# Fitting an antibody to a Lar family protein

How does an antibody grip a surface where aromatic rings and oily side chains mingle with glutamines and charges of both signs? It has to cover the greasy parts while compensating polar groups for the water they lose. That is the problem at this site on a restriction alleviation protein of the Lar family. All structures and binding outcomes here are computed estimates, and none has been measured.

Target sequence: MTDEKAIEKMVYDQQQGWPLCPRCGERMPDKLTHGALSRHAKGVYICEACGTDEALRDWAGNVKPLSDWVLVRVYNGDLRR

Starting antibody Fv: VH: QVQLQESGPGLVKPSETLSLTCTVSGFSVTEYDVHWVRQAPGKGLEWLGVIHKNGSKEYNTPFTSRLTISVDTSKNQFSLKLSSVTAADTAVYYCARADKMTLDHWGQGTLVTVSS VL: EIVLTQSPDFQSVTPKEKVTITCRASQSILQGLHWYQQKPDQSPKLLIKHVSELASGIPSRFSGSGSGTDFTLTINSLEAEDAATYYCQQFLDSLWTFGQGTKLEIK

Computed backbone of the complex, before any changes:
């Protein structure tokens, strides 16, 4: 699926109460807005650790592609671990 | 205090429609997803489907043609209808509330026997 | 469909012993696994959420671990009231599934 469709689906799933960080699969805070807002998936919240990693990768010029995000891999049926 | 309670006829004839009600209290029907799960005597748990707080529904694959889940917000009630039942549909039926994909409160269950 | 396979199906155990129950997923489910306890003639009860987080009111003798495809429920010192059937459940796919159950009985 395209990045745009994946983002739309991630936003929808978080509205339905999806409890895992879409980027790393770790537990999100109970209140979604206590996580970090992703710089690369508009409207999607990620955990604090992933928010920090996004900032570091942006600074280093090494953006993690959406296809490597855990929940996007689940959407594509490509999760191996 | 969150409570869910299933009710309906205990006996349904083959080929007819099983119809159940889940009456809830302690939460608004628009705040949480509600799932239906059944358990045949001596068997494990089988997920039937969900009605989401936004009104959308999902059904387990074997039941997509026979199952209807709905909500009546004025009565704080969820409903399940399963058409064309057979003896294989004999089970205890549960409704359960979901919070963040976790079934945190369950009804007591109601036994439905399909028998002529 | 994600299939969850529990082991063992049945175990007869002595009080105060350590009990281990496993749940294996047919594909990775990340940390998307819960455990439920069902005592005889009762509804299922949430026991452990998100692999390892005890539900409210659950004694500390219960613990959970695992990730990916292999998960474990442990009861460190079995009590008589722990005689029940235990189910794992995944939510990563929109079609939720339960394991087939593990029944514990007291010797």
């Amino acid at each position: 699926m395209t990045d745009e469709k994946a983002i739309e689906k991630m936003v929808y799933d978080q509205q339905q109460g999806w409890p895992l960080c879409p980027r790393c699969g770790e537990r999100m805070p109970d209140k979604l807005t206590h996580g970090a807002l992703s710089r690369h998936a508009k409207g999607v919240y990620i955990c604090e650790a992933c928010g920090t990693d996004e900032a570091l990768r942006d600074w280093a010029g090494n953006v993690k592609p959406l296809s490597d995000w855990v929940l996007v891999r689940v959407y594509n049926g490509d999760l191996r671990r | 205090q969150v409570q869910l309670q299933e009710s309906g006829p205990g006996l349904v004839k083959p080929s007819e429609t099983l119809s159940l009600t889940c009456t809830v209290s302690g939460f608004s029907v628009t705040e949480y997803d509600v799932h239906w799960v059944r358990q045949a005597p001596g068997k494990g748990l089988e997920w039937l489907g969900v009605i989401h707080k936004n009104g959308s529904k999902e059904y387990n694959t074997p039941f997509t043609s026979r199952l209807t889940i709905s909500v009546d917000t004025s009565k704080n009630q969820f409903s399940l209808k399963l058409s064309s039942v057979t003896a294989a549909d004999t089970a205890v039926y549960y409704c359960a509330r979901a919070d963040k994909m976790t079934l945190d409160h369950w009804g007591q269950g109601t036994l439905v026997t399909v028998s002529s | 469909e994600i299939v969850l396979t529990q082991s063992p199906d049945f175990q007869s155990v002595t009080p105060k012993e350590k009990v281990t129950i496993t749940c294996r997923a047919s594909q990775s489910i990340l940390q998307g696994l819960h455990w439920y306890q069902q005592k005889p003639d009762q509804s299922p009860k949430l026991l452990i959420k998100h692999v390892s987080e005890l539900a409210s009111g659950i004694p500390s003798r219960f613990s959970g671990s695992g990730s990916g495809t292999d998960f474990t429920l442990t009861i460190n010192s079995l009590e008589a009231e722990d005689a029940a059937t235990y189910y794992c459940q995944q939510f990563l796919d929109s079609l939720w599934t339960f394991g087939q159950g593990t029944k514990l009985e007291i010797k």

Numbering runs sequentially along each chain, and antibody residues are marked heavy or light. Each mutant is built on, and compared with, the best design so far, called the template.

## 1. Light position 52

Light Ser52, in CDR-L2, has no steady target contact. Imagine changing only this, with light p.Ser52Asp. How would affinity compare?

Predicted affinity is roughly unchanged, so the template stays. The aspartate forms a salt bridge with target Arg27, and light His50 gains a backbone hydrogen bond there. Lost packing on target Pro19 and Arg27 may offset these gains.

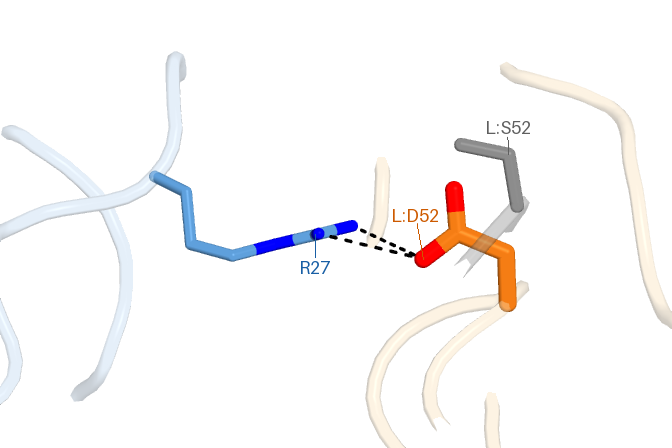
Light p.Ser52Asp beside target Arg27, with the old side chain gray, the new one orange and the target blue. Throughout, dashed lines are the polar contacts of just the one model drawn; a bond that most other predictions lack is treated as absent in the text.

## 2. Replacements in four loops

Heavy Ser56 hydrogen-bonds to target Tyr12, and heavy Met101 covers target Gly17, Trp18 and Pro19. Light Leu30 meets target Val70 and Leu79, while light Glu53 pairs with target Arg27. Assume heavy p.Ser56Leu + heavy p.Met101His + light p.Leu30Trp + light p.Glu53Asp. Is binding predicted to drop?

Yes, sharply. No reliable binding arrangement emerges, and with four contacting residues changed, none can be singled out.

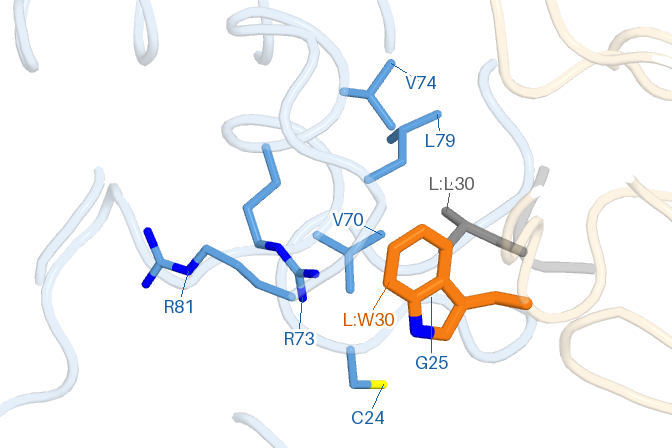
Light p.Leu30Trp with target residues including Val70, Val74 and Leu79.

## 3. Heavy position 104

Heavy Asp104, in CDR-H3, makes no lasting contact with the target. Is heavy p.Asp104Ala predicted to be the better binder?

Yes, and it becomes the template. Alanine makes no lasting contact either, but heavy Asp33 and His52 now engage target Tyr12, while some contacts with target Pro19, Arg27 and Asp30 disappear. The benefit is probably indirect, perhaps through the way the loop sits.

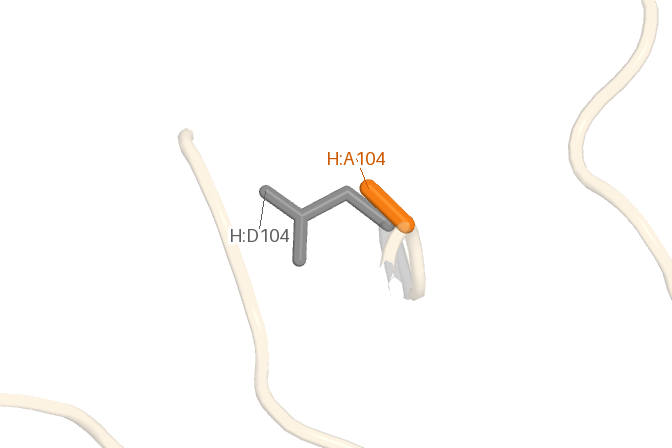
Heavy p.Asp104Ala, with the old binder laid onto the new pose.

## 4. Light position 28

Light Ser28, in CDR-L1, grazes target Leu79. Picture the template with light p.Ser28Arg. Where would affinity land?

Lower, by prediction. Arginine hydrogen-bonds to the backbone of target Arg81, and light Leu92 gains packing on target Leu79. These added contacts do not explain the decline.

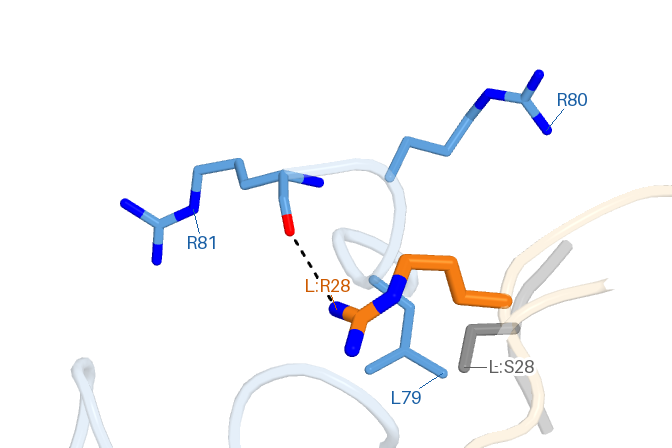
Light p.Ser28Arg with target Leu79, Arg80 and Arg81.

## 5. Two heavy loops

Heavy Lys53, Asn54 and Lys100 rest against target Gln16, Tyr12 and Gly17 respectively, while heavy Thr102 has no steady partner. Suppose we introduce heavy p.Lys53Ile + p.Asn54Asp + p.Lys100Gln + p.Thr102Ser. Does predicted binding fall?

It does. Heavy Ile53 packs against target Tyr12 and adds a backbone hydrogen bond, but heavy Asp54 loses contact and heavy Gln100 only brushes the target. The shift toward negative charge may also matter.

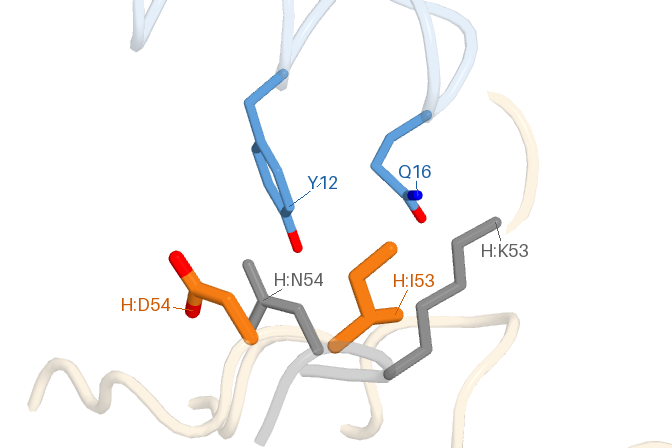
Heavy p.Lys53Ile + p.Asn54Asp with target Tyr12 and Gln16.

## 6. Heavy position 98

Heavy Ala98, in CDR-H3, has no steady hold on the target. Is heavy p.Ala98Leu expected to bind better?

Yes, it is predicted better and is carried forward. Leucine reaches target Gln16, which also gains hydrogen bonds from heavy Asp33 and Lys53, plus a backbone-to-backbone bond with heavy Met101. The longer side chain plausibly fills a gap and steadies the glutamine for its polar partners.

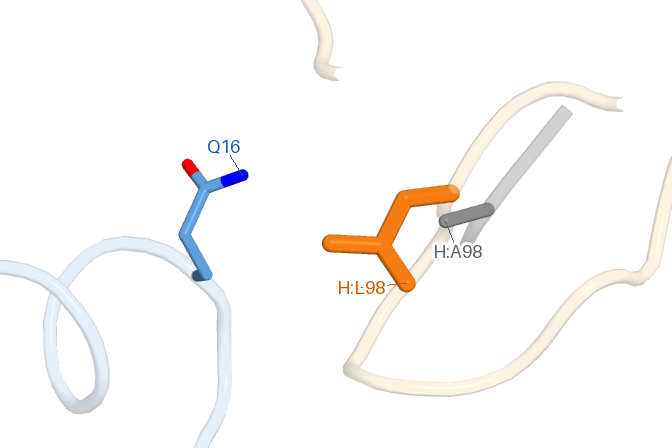
Heavy p.Ala98Leu with target Gln16.

## 7. Heavy loops and CDR-L1

Heavy Asn54 touches target Tyr12, and heavy Met101 holds target Gln16 and Trp18. Light Ser28 rests on target Leu79, which light Gln27 skims. How would affinity compare with heavy p.Asn54Ile + heavy p.Met101His + light p.Gln27Val + light p.Ser28Val?

It is predicted to be much lower, and the antibody cannot be placed confidently. Histidine at heavy 101, shared with mutant 2, is a suspect, though never tested alone.

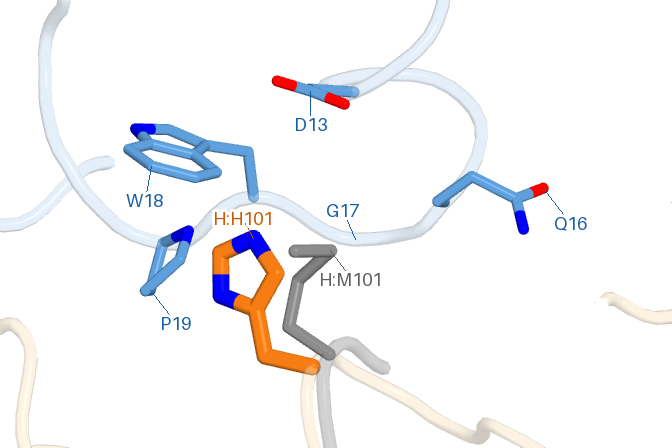
Heavy p.Met101His laid onto the earlier pose, with target Gln16, Gly17 and Trp18.

## 8. Two replacements per chain

Heavy His52 leans on target Tyr12, and heavy Lys100 grazes target Gln16 and Gly17. Light Gln31 skims target Leu20, and light Ser52 has no steady partner. Assume heavy p.His52Asn + heavy p.Lys100Arg + light p.Gln31Ser + light p.Ser52Asp. Is binding predicted to drop?

No, it is predicted to rise greatly, and all four replacements join the template. Light Asp52 and His50 bond to target Arg27 as in mutant 1. Heavy Arg100 extends its faint contacts to target Gln15 and Asp30, while the other two positions keep their partners. Since light p.Ser52Asp alone is neutral in the starting design, the gain may depend on the combination.

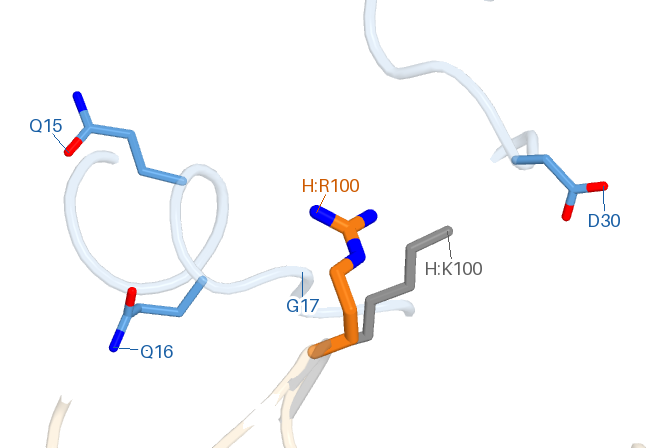
Heavy p.Lys100Arg with target Gln15, Gln16, Gly17 and Asp30.

## 9. Light position 51

Light Val51, in CDR-L2, just reaches target Arg27. Is light p.Val51Ala predicted to be the better binder?

No, it is predicted worse. That contact goes, light His50 loses its backbone hydrogen bond to target Arg27, and light Glu53 sits near the like-charged target Asp30. Valine may help keep this loop aligned.

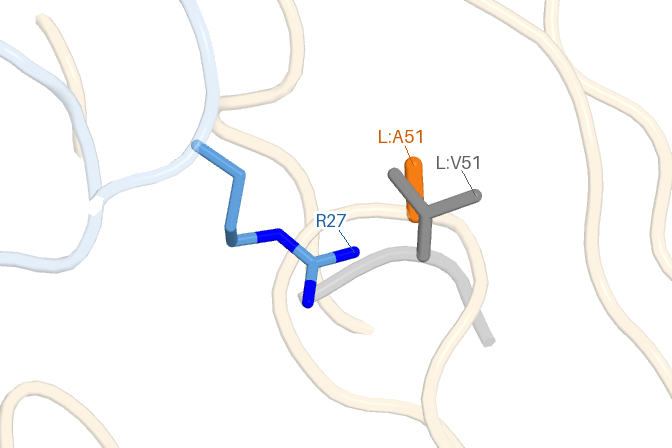
Light p.Val51Ala with target Arg27.

## 10. Heavy position 56

Heavy Ser56, in CDR-H2, no longer has a steady target contact. Imagine heavy p.Ser56Asn. What happens to affinity?

Computed affinity is comparable, and serine stays. Asparagine finds no partner either, suggesting a tolerant position, although heavy Asn54 loses its packing on target Tyr12.

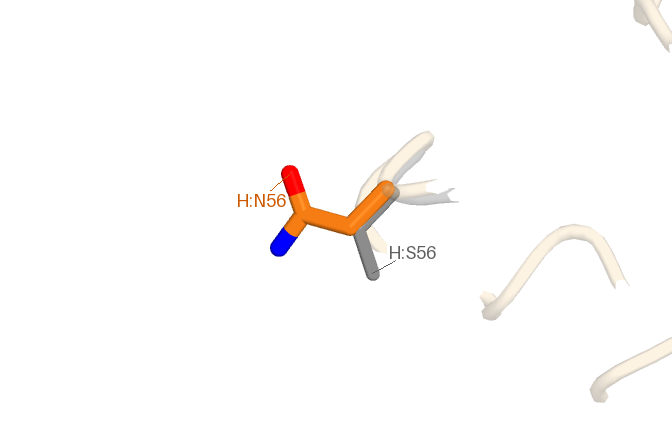
A close-up of heavy p.Ser56Asn.

## 11. Heavy position 52

Heavy Asn52 lies against target Tyr12. Suppose heavy p.Asn52His restores the original residue. Does predicted binding fall?

No, it stays level, and the template keeps asparagine. Histidine meets the same ring, so this position probably contributes little to the gain in mutant 8.

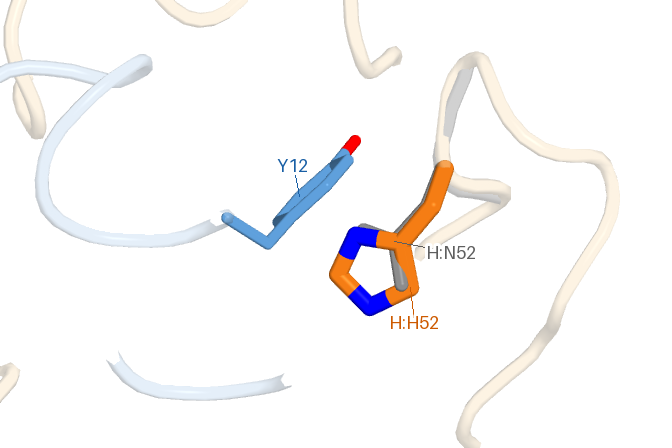
Heavy p.Asn52His with target Tyr12.

## 12. Heavy loops and CDR-L2

Heavy Asn52 and Leu98 contact target Tyr12 and Gln16 respectively, light Val51 grazes target Arg27, and heavy Thr30 has no steady partner. Is heavy p.Thr30Ser + heavy p.Asn52Gln + heavy p.Leu98Asn + light p.Val51Ala predicted to bind better?

No, far worse. Heavy Gln52 still meets target Tyr12, but heavy Asn98 lets go of target Gln16, whose bonds to heavy Asp33 and Met101 also vanish. That likely compounds the cost of light p.Val51Ala.

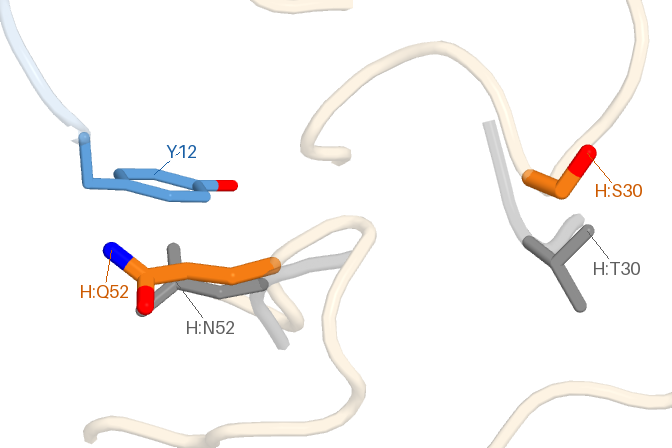
Heavy p.Asn52Gln + p.Thr30Ser with target Tyr12.

## 13. Three heavy positions and light 91

Heavy Asn54 touches target Tyr12, heavy Leu98 meets target Gln16, and heavy Arg100 skims that glutamine and its surroundings. Light Phe91 covers target Trp18 and Pro19. How would heavy p.Asn54Leu + heavy p.Leu98Tyr + heavy p.Arg100Tyr + light p.Phe91Trp compare?

Predicted affinity is much lower, with no dependable model of the complex. Three bulky new aromatic side chains may overcrowd the interface.

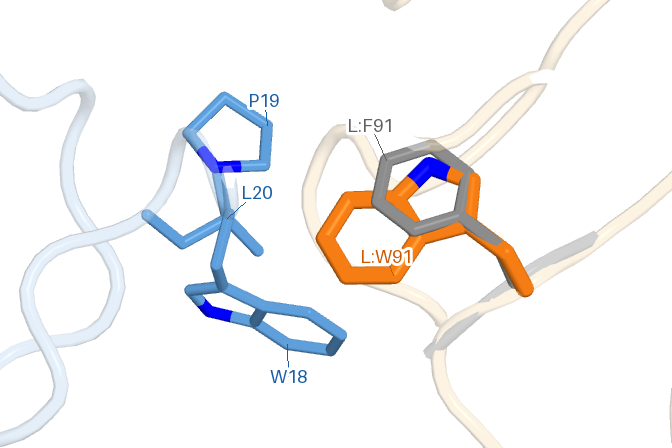
Light p.Phe91Trp laid onto the earlier pose, with target Trp18, Pro19 and Leu20.

## 14. Three light positions and heavy 52

Heavy Asn52 meets target Tyr12, and light Leu30 meets target Leu20. Light Asp52 pairs with target Arg27, while light Leu92 nestles against target Trp18, Val74 and Leu79. Assume heavy p.Asn52Tyr + light p.Leu30Phe + light p.Asp52Leu + light p.Leu92Ile. Is binding expected to drop?

Yes, the predicted drop is steep. Three positions keep their packing, but light Leu52 cannot form the salt bridge, and light His50 loses packing and a hydrogen bond to target Arg27. A weakened polar network is a plausible cause.

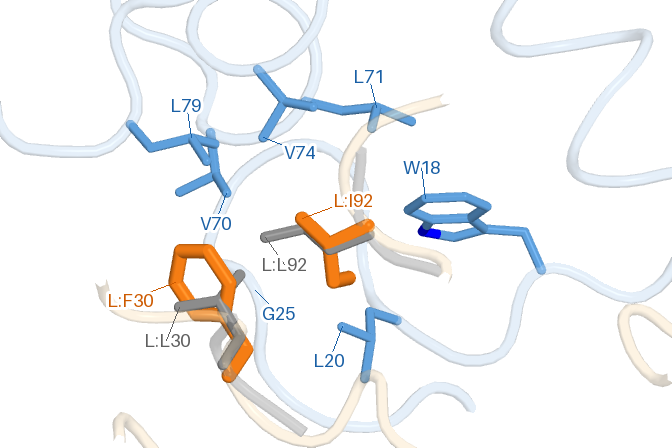
Light p.Leu92Ile + p.Leu30Phe with target residues including Trp18, Leu20, Val70 and Val74.

## 15. Light position 91

Light Phe91, in CDR-L3, lies against target Trp18 and Pro19. Is light p.Phe91Pro predicted to be the better binder?

No, it is predicted far worse. The antibody shifts, proline only grazes target Lys9, and several heavy-chain contacts with target Tyr12 and Gln16 are lost. Proline both removes the aromatic ring and constrains the backbone, and either could be responsible.

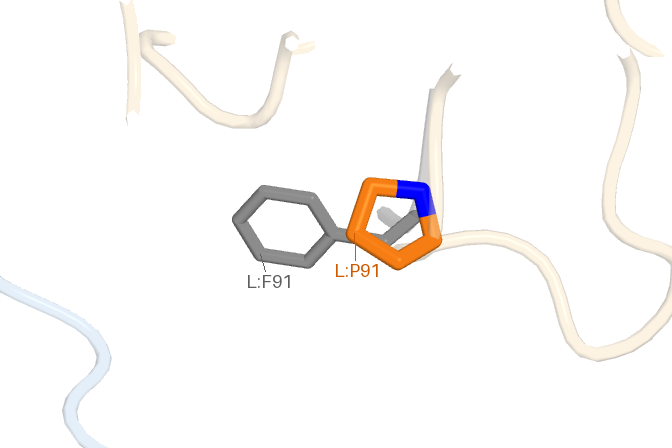
Light p.Phe91Pro, with the old binder laid onto the new pose.

## 16. Three light positions and heavy 101

Heavy Met101 spans target Gln16 to Trp18, and light Phe91 covers target Trp18 and Pro19. Light His50 touches target Pro19 and Leu20, and shares target Arg27 with light Asp52. Imagine heavy p.Met101Tyr + light p.His50Asp + light p.Asp52Glu + light p.Phe91Val. How would affinity compare?

It is predicted to be far lower, with no trustworthy placement. The extra negative charge apparently cannot make up for disturbing so much packing.

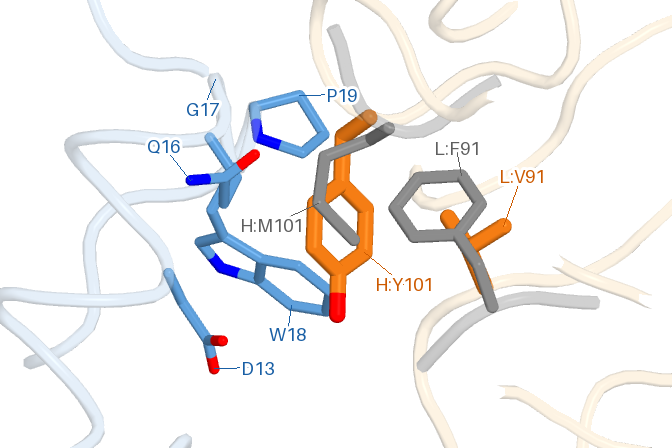
Heavy p.Met101Tyr + light p.Phe91Val with target residues including Gln16, Trp18 and Pro19.

## What this target wants

The best design is mutant 8, which has a confidently modelled interface and is predicted to bind far better than the start. It carries heavy p.His52Asn + p.Ala98Leu + p.Lys100Arg + p.Asp104Ala and light p.Gln31Ser + p.Ser52Asp.

Final sequence: VH: QVQLQESGPGLVKPSETLSLTCTVSGFSVTEYDVHWVRQAPGKGLEWLGVINKNGSKEYNTPFTSRLTISVDTSKNQFSLKLSSVTAADTAVYYCARLDRMTLAHWGQGTLVTVSS VL: EIVLTQSPDFQSVTPKEKVTITCRASQSILSGLHWYQQKPDQSPKLLIKHVDELASGIPSRFSGSGSGTDFTLTINSLEAEDAATYYCQQFLDSLWTFGQGTKLEIK

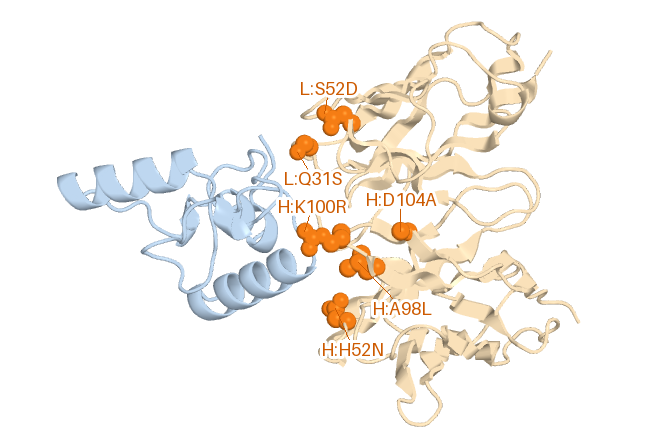
The final complex, with the target pale blue, the binder pale orange and the changed side chains as orange spheres.

The predictions favor a hydrophobic center, with heavy Met101, light Phe91 and light Leu92 around target Trp18, and light Leu30 on target Leu20. They favor leucine at heavy 98 against target Gln16 and, away from direct contact, alanine over aspartate at heavy 104.

Polar partners complete the modelled interface. Heavy Asp33 hydrogen-bonds to target Tyr12 and Gln16, while either asparagine or histidine serves at heavy 52. Target Arg27 is met by light His50 and the acidic light Asp52 and Glu53, apparently supported by light Val51.

The predictions disfavor proline at light 91, alanine at light 51 and arginine at light 28. Every mutant replacing heavy Met101 or Leu98 also fares much worse, though always alongside other changes. Overall, they favor preserving the central packing, since an added hydrogen bond or salt bridge alone does not ensure better computed binding.